# Nanobody substitutions against SdpR

The target was the transcriptional repressor SdpR, from the Terrabacteria group.

Target sequence: MATLTKDYGKYALLMKALGDETRAKIFDMLSEGEKCACNILEEFNITQPTLSYHMKILCESGLVNSRRDGVWTKYSINKESLDTIKIFFDDINMRFGK

Starting nanobody, numbered sequentially like the target: QVQLVESGGGLVQPGGSLRLSCAASGISIEDSFAGWYRQAPGKQRELVARSYYSVVTEYADSVKGRFTISRDNDKSTVYLQMNSLKPEDTAVYYCNIEGLDPYTRYVIDSWGQGTQVTVSS

Predicted complex (target, then binder):
């Protein structure tokens, strides 16, 4: 059961964004719901500039949405991007298992 | 140590083209943000174009359709192709590379010294 069209450039970008221990942990943390930058900083013992760098990668890849809420930036998982990765692996697994 | 050297600036007539180059040493540009910024006299530095990995992530609205950022990972070089140049494009253009130090995991934000682009008759 193959999918219609695959965009390997998009898959590679999404996987590259998760291909860092800190970013993988942040992404997992966001599974609990939307978080502000302050919540993330408390968990990871990293500097604000370093967090900003990681979040820029996650957001510009499309994996994470950001929004301003007053003085705070809040982050959440982009479901469509997560589904894209899931569908890619599900398709491979289904064909491999046949 | 990361070093960035820009080249390719100069004086050009309106409607002309230039290609800027930024040679990076001491870092692989594949895993970094690479971008071009510009600063006109009396103004703040502004983003022109930025890419991450193999994807262009942003162009300033004022340059869309005229400028193209690209990179050659084998030469560790980032390019800005500037077409249909206008007097308002006159500025010093700076290359920027932003990535993580592999040992400290702190962000490194490196800048070149800039190259002048002047667009006038």
């Amino acid at each position: 059961m193959a999918t219609l069209t695959k965009d390997y450039g998009k898959y590679a970008l999404l996987m590259k964004a998760l291909g860092d221990e800190t970013r993988a942990k942040i992404f997992d943390m966001l599974s609990e719901g939307e978080k502000c930058a302050c919540n993330i900083l408390e968990e990871f013992n990293i500097t604000q500039p370093t967090l900003s760098y990681h979040m820029k990668i996650l957001c510009e890849s499309g994996l994470v949405n950001s929004r301003r809420d007053g003085v705070w930036t809040k982050y959440s998982i982009n479901k469509e991007s997560l589904d894209t990765i899931k569908i890619f692996f599900d398709d491979i697994n289904m064909r491999f298992g046949k | 140590q990361v070093q960035l050297v820009e080249s390719g600036g100069g004086l050009v007539q309106p409607g002309g083209s230039l290609r800027l180059s930024c040679a990076a040493s001491g870092i692989s540009i594949e895993d970094s943000f690479a971008g071009w910024y510009r600063q006109a006299p009396g103004k703040q530095r502004e983003l022109v174009a930025r890419s991450y990995y193999s994807v262009v992530t942003e162009y300033a609205d004022s340059v869309k359709g005229r400028f193209t950022i690209s990179r050659d990972n084998d030469k560790s070089t980032v390019y800005l192709q500037m077409n249909s140049l206008k007097p308002e494009d006159t500025a010093v253009y700076y290359c920027n590379i932003e990535g993580l130090d592999p040992y400290t995991r702190y962000v490194i934000d490196s800048w070149g010294q800039g190259t002048q682009v002047t667009v006038s008759s």

All structures and outcomes here were computed, and none was confirmed by experiment.

## Step 1

Binding to the target under D101P and R105G, both in the binder's CDR3, was predicted to be impaired. D101 had made no steady contact, whereas R105 had formed a salt bridge with target D20. No reliable pose emerged. Lost charge pairing or altered loop flexibility could have been responsible.

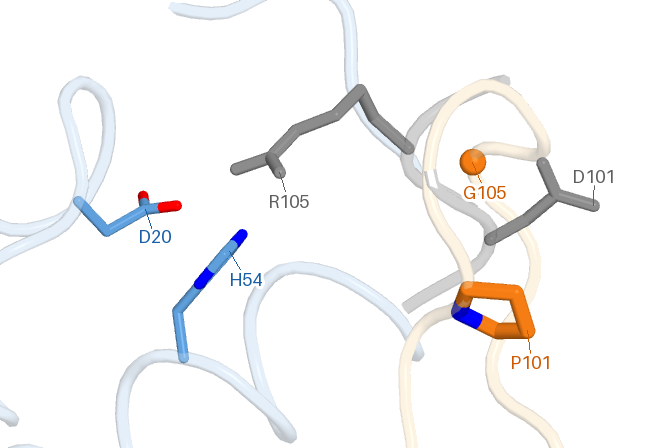
R105G and D101P near target D20 and H54, with old side chains gray, new ones orange and target residues blue. These views use one predicted model apiece and draw its polar contacts as dashes; some don't hold up in repeat predictions, and the text doesn't count them.

## Step 2

Once R50I and Y52W were introduced into CDR2, the modelled interaction weakened. R50 had paired with target E60, despite lying near the positive K56, and Y52 had rested against target L13 and I57. Isoleucine cannot form that salt bridge, and tryptophan may have been too bulky, but the variant's placement was too uncertain to tell.

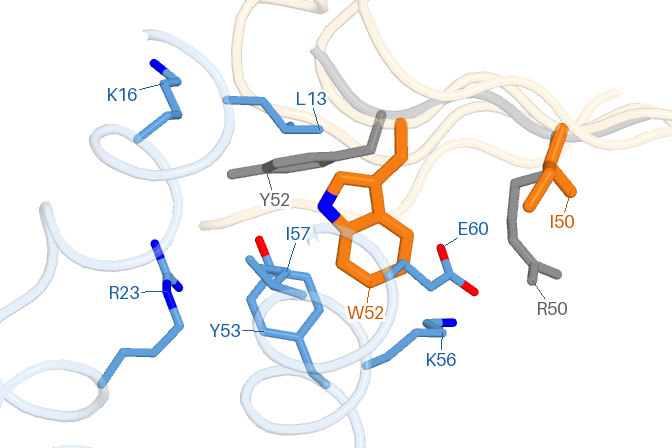
Y52W and R50I laid onto the earlier pose, near target L13, I57 and E60.

## Step 3

With D31S (CDR1), R50G and Y52E (CDR2), and Y106Q (CDR3), the binder was expected to bind less avidly. Again it found no dependable pose. The substitutions removed the charges that had paired with target K16 and E60 and put an acid where tyrosine had met nonpolar surface, all plausible costs. The starting design remained the running best.

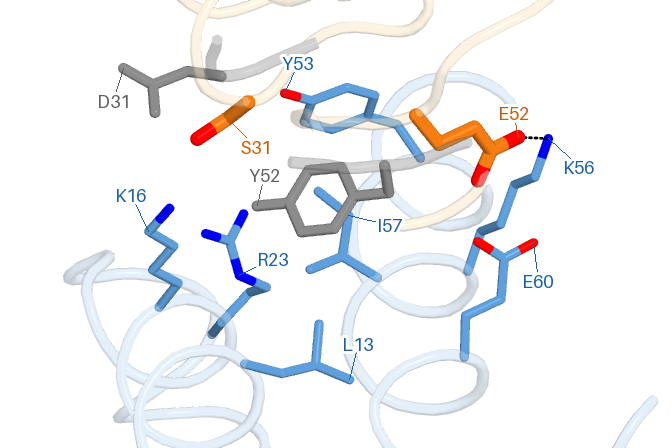
Y52E and D31S with target L13, K16 and I57.

## Step 4

The predicted effect of Y106E on affinity was beneficial. The CDR3 tyrosine had only grazed target T47 and T50. Glutamate hydrogen-bonded to both and lay against T47, suggesting that these hydroxyl-bearing residues suited a carboxylate better than a ring. Although binder T57 lost its hydrogen bond to target E60, this became the running best.

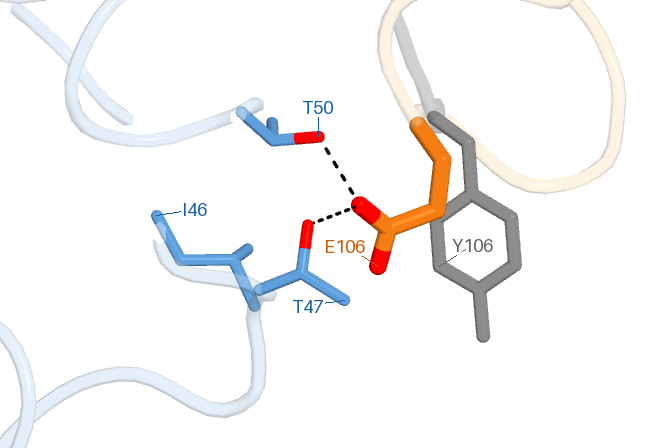
Y106E beside target I46, T47 and T50.

## Step 5

Under Y53Q (CDR2), G99M and V107L (CDR3), predicted binding was impaired. Binder Q53 added a hydrogen bond to target K16, and M99, like glycine, merely brushed target Y53. L107 lost valine's packing and backbone hydrogen bond with target T50, while binder E106 lost a bond to T47. Disturbing this threonine site may have outweighed the gain.

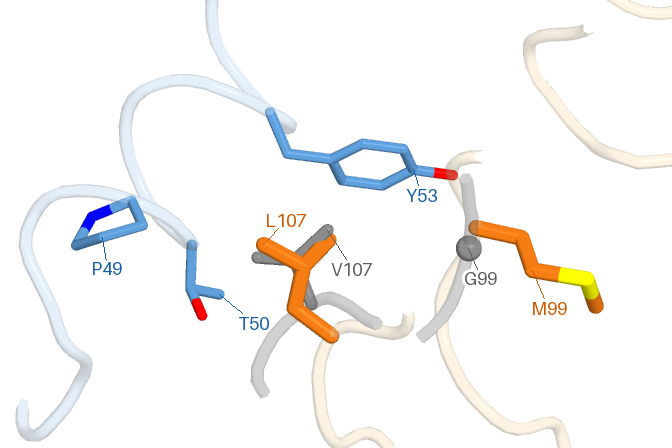
V107L and G99M near target P49, T50 and Y53.

## Step 6

Once S32A (CDR1), Y52L and Y53F (CDR2) were introduced, the modelled interaction strengthened. Binder position 32 remained peripheral, and L52 kept only target I57 of tyrosine's partners. Binder F53, however, extended from target K16 onto L13, A17 and I57, and binder V56 reached L13. Dropping the hydroxyl may have let the ring settle into this largely nonpolar patch, though no substitution was isolated. All three joined the running best.

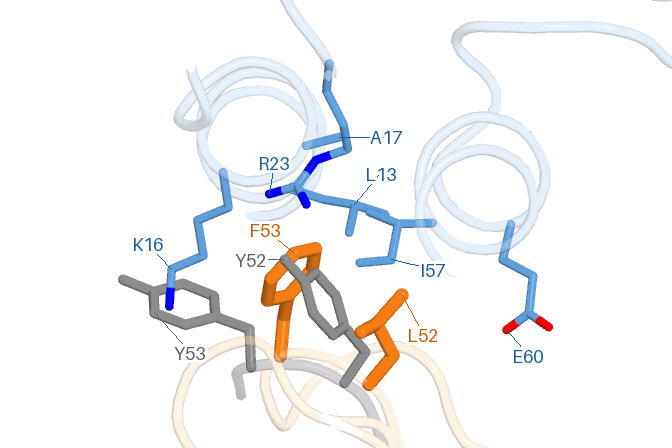
Y53F and Y52L against target L13, K16, A17 and I57.

## Step 7

With F53W and V107A, the binder was expected to bind about as before. Tryptophan covered the same target residues as phenylalanine. Alanine lost target Y53 but kept P49 and the backbone hydrogen bond to T50, while binder E106 lost its bond to the T47 backbone. Both substitutions seemed tolerated, unless their effects cancelled, and neither was carried forward.

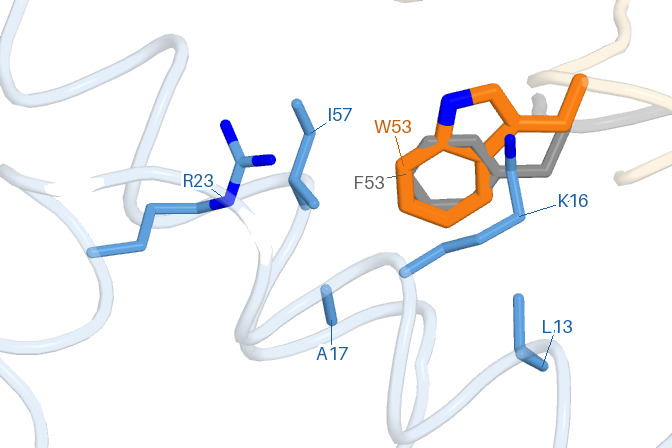
F53W against target L13, K16, A17 and I57.

## Step 8

The computed effect of L52Y and R105K on affinity was detrimental. Tyrosine regained target L13, but binder F53 lost A17 and I57, as though the neighboring rings competed for space. Lysine kept arginine's charge but not its salt bridge to target D20, perhaps for lack of reach. A new bridge from binder D31 to target K16 evidently did not compensate.

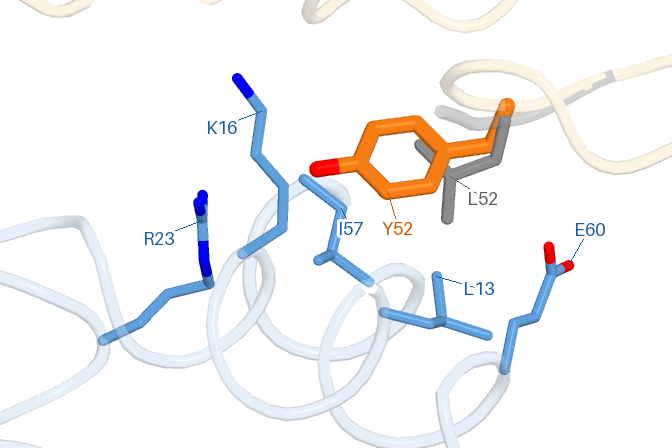
L52Y near target L13, K16 and I57.

## Step 9

Binding under E106S was predicted to be impaired. Glutamate had hydrogen-bonded to target T50 and to both the side chain and backbone of T47, whereas serine scarcely reached T50. Polarity alone appeared insufficient here, and glutamate's length and carboxylate probably both mattered.

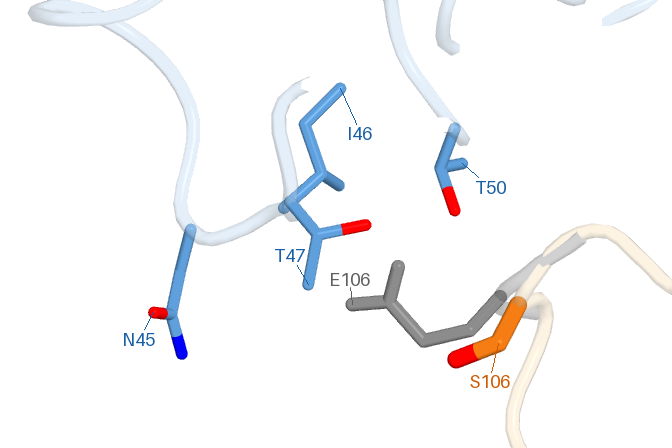
E106S beside target T47 and T50.

## Step 10

Once G99R was introduced, the modelled interaction weakened. Both residues only skimmed target Y53. Elsewhere, binder T57 regained its hydrogen bond to target E60 and binder V56 left L13. The local contacts did not explain the outcome, though CDR3 may need glycine's backbone freedom.

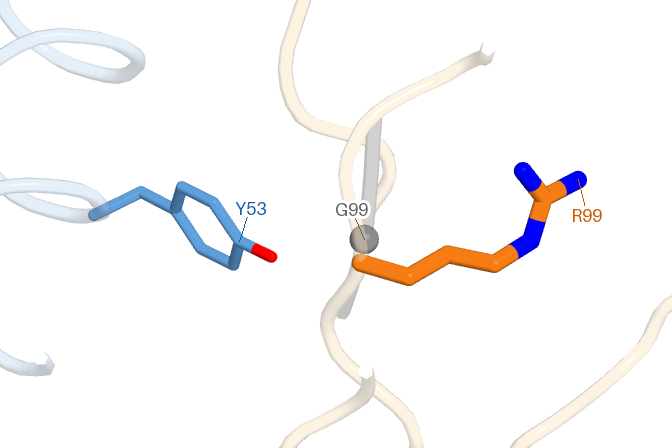
G99R near target Y53.

## Step 11

With D31W and F33E (CDR1), L100I and V107S (CDR3), the binder was expected to bind far less avidly. W31 traded a salt bridge with target R23 for packing on K16. F33 had spanned target Y53, K56, I57 and E60; glutamate paired with K56 but faced the like-charged E60. I100 kept its contacts, while S107 lost target P49. The pose shifted and binder R50 lost its bridge to E60, plausibly because a central aromatic support had gone.

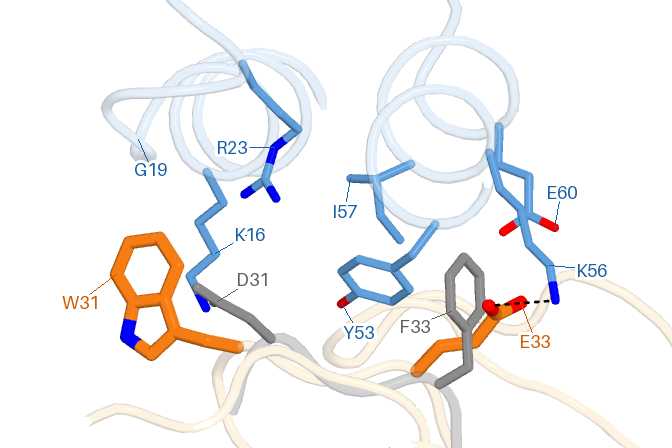
F33E and D31W with target K16, R23, Y53, K56 and E60.

## Step 12

The predicted effect of V55Q (CDR2), E98W and V107N (CDR3) on affinity was detrimental. Q55 hydrogen-bonded to the backbone of target G9, and N107 lost target Y53. W98 spread across target S52, Y53 and K56 but gave up the salt bridge to K56, which now lay near binder R50. The extra packing may not have offset those unfavorable charges.

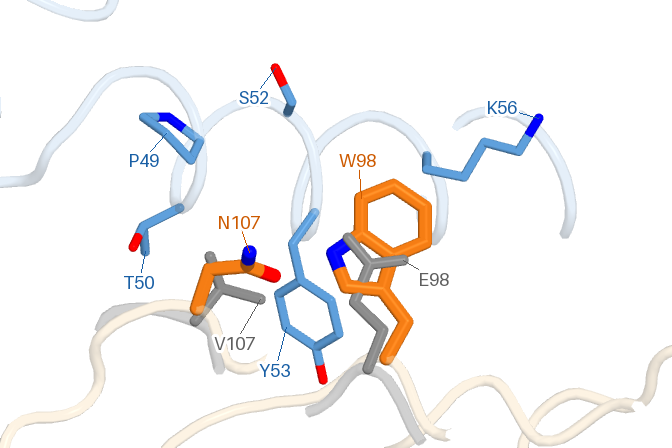
V107N and E98W near target T50, S52, Y53 and K56.

## Step 13

Under A34V (CDR1), V55I and V56I (CDR2), and Y103E (CDR3), predicted binding was improved. Positions 34 and 103 made no steady contact before or after. V55 had hardly met target L13, but I55 packed along A12, L13 and K16, and I56 added target E60 to its L13 contact. The longer side chains probably covered this helical surface better, although all four substitutions entered the running best together.

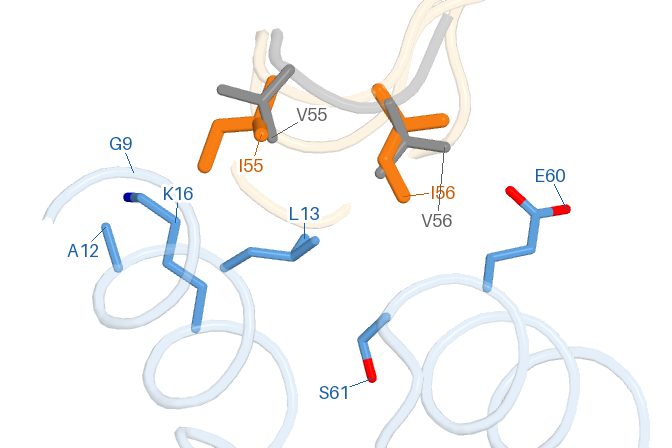
V55I and V56I against target A12, L13, K16 and E60.

## Step 14

Once F53I, G99A and E106A were introduced, the modelled interaction weakened sharply. Binder I53 gained a backbone hydrogen bond to target K16 but missed A17 and I57, which the ring had covered. A99 remained marginal, A106 lost the threonine hydrogen bonds, and binder D31 lost its bridge to target R23. Loosening several sites at once likely explained the large drop.

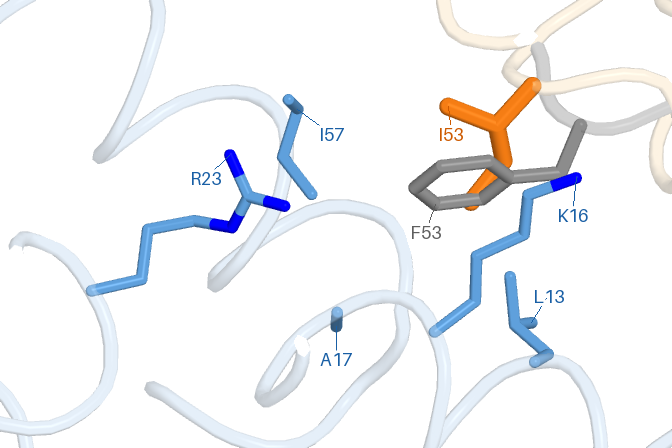
F53I near target L13, K16, A17 and I57.

## Step 15

With E98Y and L100S, the binder was expected to bind much less avidly. Both new residues still touched target Y53, but Y98 could not form the salt bridge to K56, and the small S100 lost H54. Binder E106 also lost part of its hold on target T47. As in step 12, removing the acid coincided with binder R50 lying near K56, suggesting that E98 helped balance those positive charges.

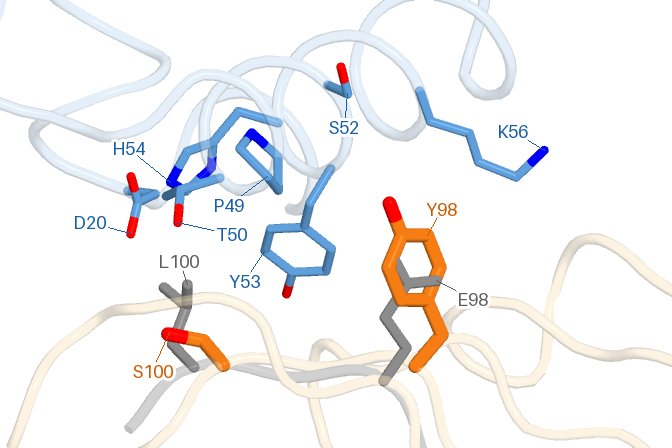
E98Y and L100S near target Y53, H54 and K56.

## Step 16

The computed effect of F33I, F53W, G99L and R105H on affinity was strongly detrimental. I33 kept target Y53 and K56 but lost I57 and E60, and H105 failed to bridge to target D20. W53 preserved the ring's contacts, and L99 added none. Positions 33 and 105 were the clearest suspects, though replacing glycine may also have contributed.

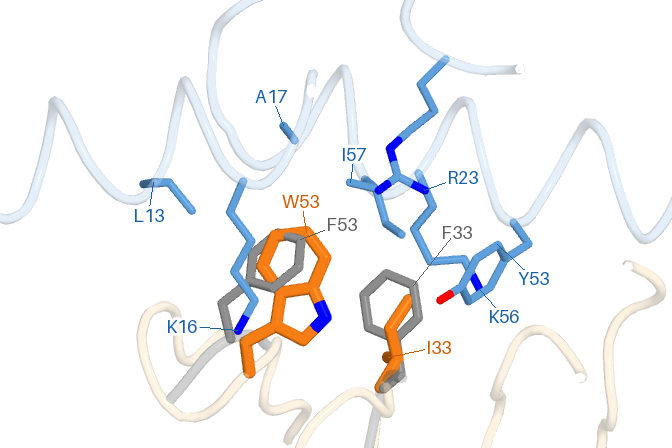
F53W and F33I with target L13, Y53, K56 and I57.

## Step 17

Binding under E58N (CDR2) and P102S (CDR3) was predicted to be improved. Neither position touched the target steadily before or after, so their contacts offered no explanation. Binder D31 gained a hydrogen bond to target Y53, possibly through an indirect loop adjustment. Both substitutions joined the running best.

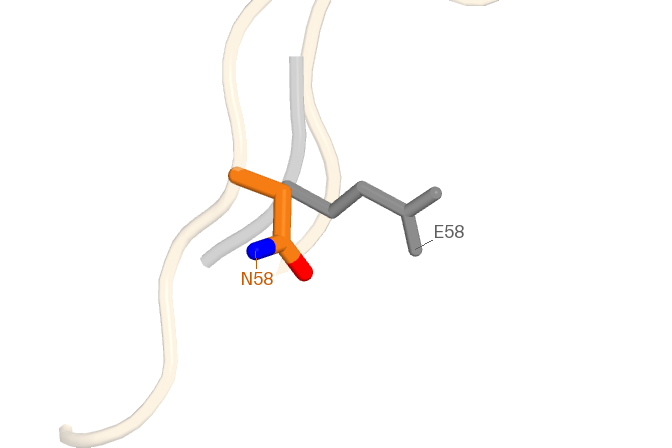
E58N, with no target residue close enough to be drawn.

## Step 18

Once F53E, I56L, G99P and E106V were introduced, the modelled interaction weakened greatly, and no trustworthy pose remained. An acid replaced the ring on the nonpolar patch, and valine could not reproduce glutamate's hydrogen bonds to target T47 and T50. Proline may also have strained CDR3. The effect of leucine, replacing an isoleucine that had met target L13 and E60, could not be separated.

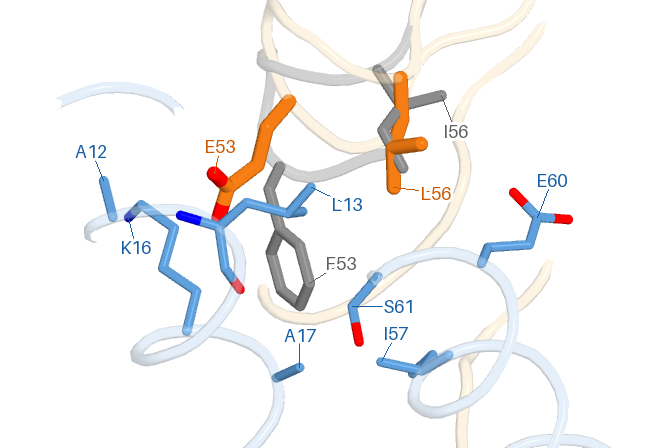
F53E and I56L laid onto the earlier pose, near target L13, A17, I57 and E60.

## The resulting design

The overall best came from step 17 and carried S32A, A34V, Y52L, Y53F, V55I, V56I, E58N, P102S, Y103E and Y106E. Its interface was modelled with confidence, and its predicted binding far exceeded that of the start.

Final sequence: QVQLVESGGGLVQPGGSLRLSCAASGISIEDAFVGWYRQAPGKQRELVARSLFSIITNYADSVKGRFTISRDNDKSTVYLQMNSLKPEDTAVYYCNIEGLDSETREVIDSWGQGTQVTVSS

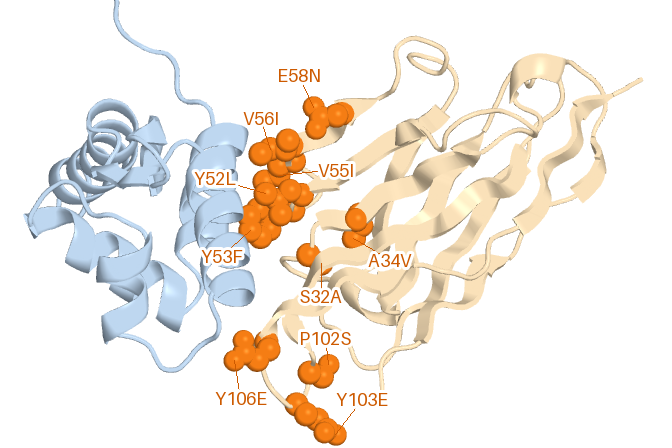
The final complex, with the target pale blue, the binder pale orange and side chains that differ from the start as orange spheres.

## What the predictions favored

On the helical surface formed by target A12, L13, K16, A17 and I57, the predictions favored a nonpolar CDR2: leucine at binder 52, phenylalanine or possibly tryptophan at 53, and isoleucines at 55 and 56. Around target Y53, they favored F33 and L100. Binder 107 tolerated alanine as well as valine in one pairing, with its backbone bond to target T50 intact.

The best-isolated preference was for glutamate at binder 106, hydrogen-bonding to target T47 and T50. The favored designs also kept salt bridges from binder D31, R50, E98 and R105 to target R23, E60, K56 and D20, respectively, although none was tested alone.

The predictions argued against shortening E106, replacing G99, removing the rings at binder 33 and 53, or trading salt bridges for bulk. Apart from E106S and G99R, those warnings rested on combined substitutions.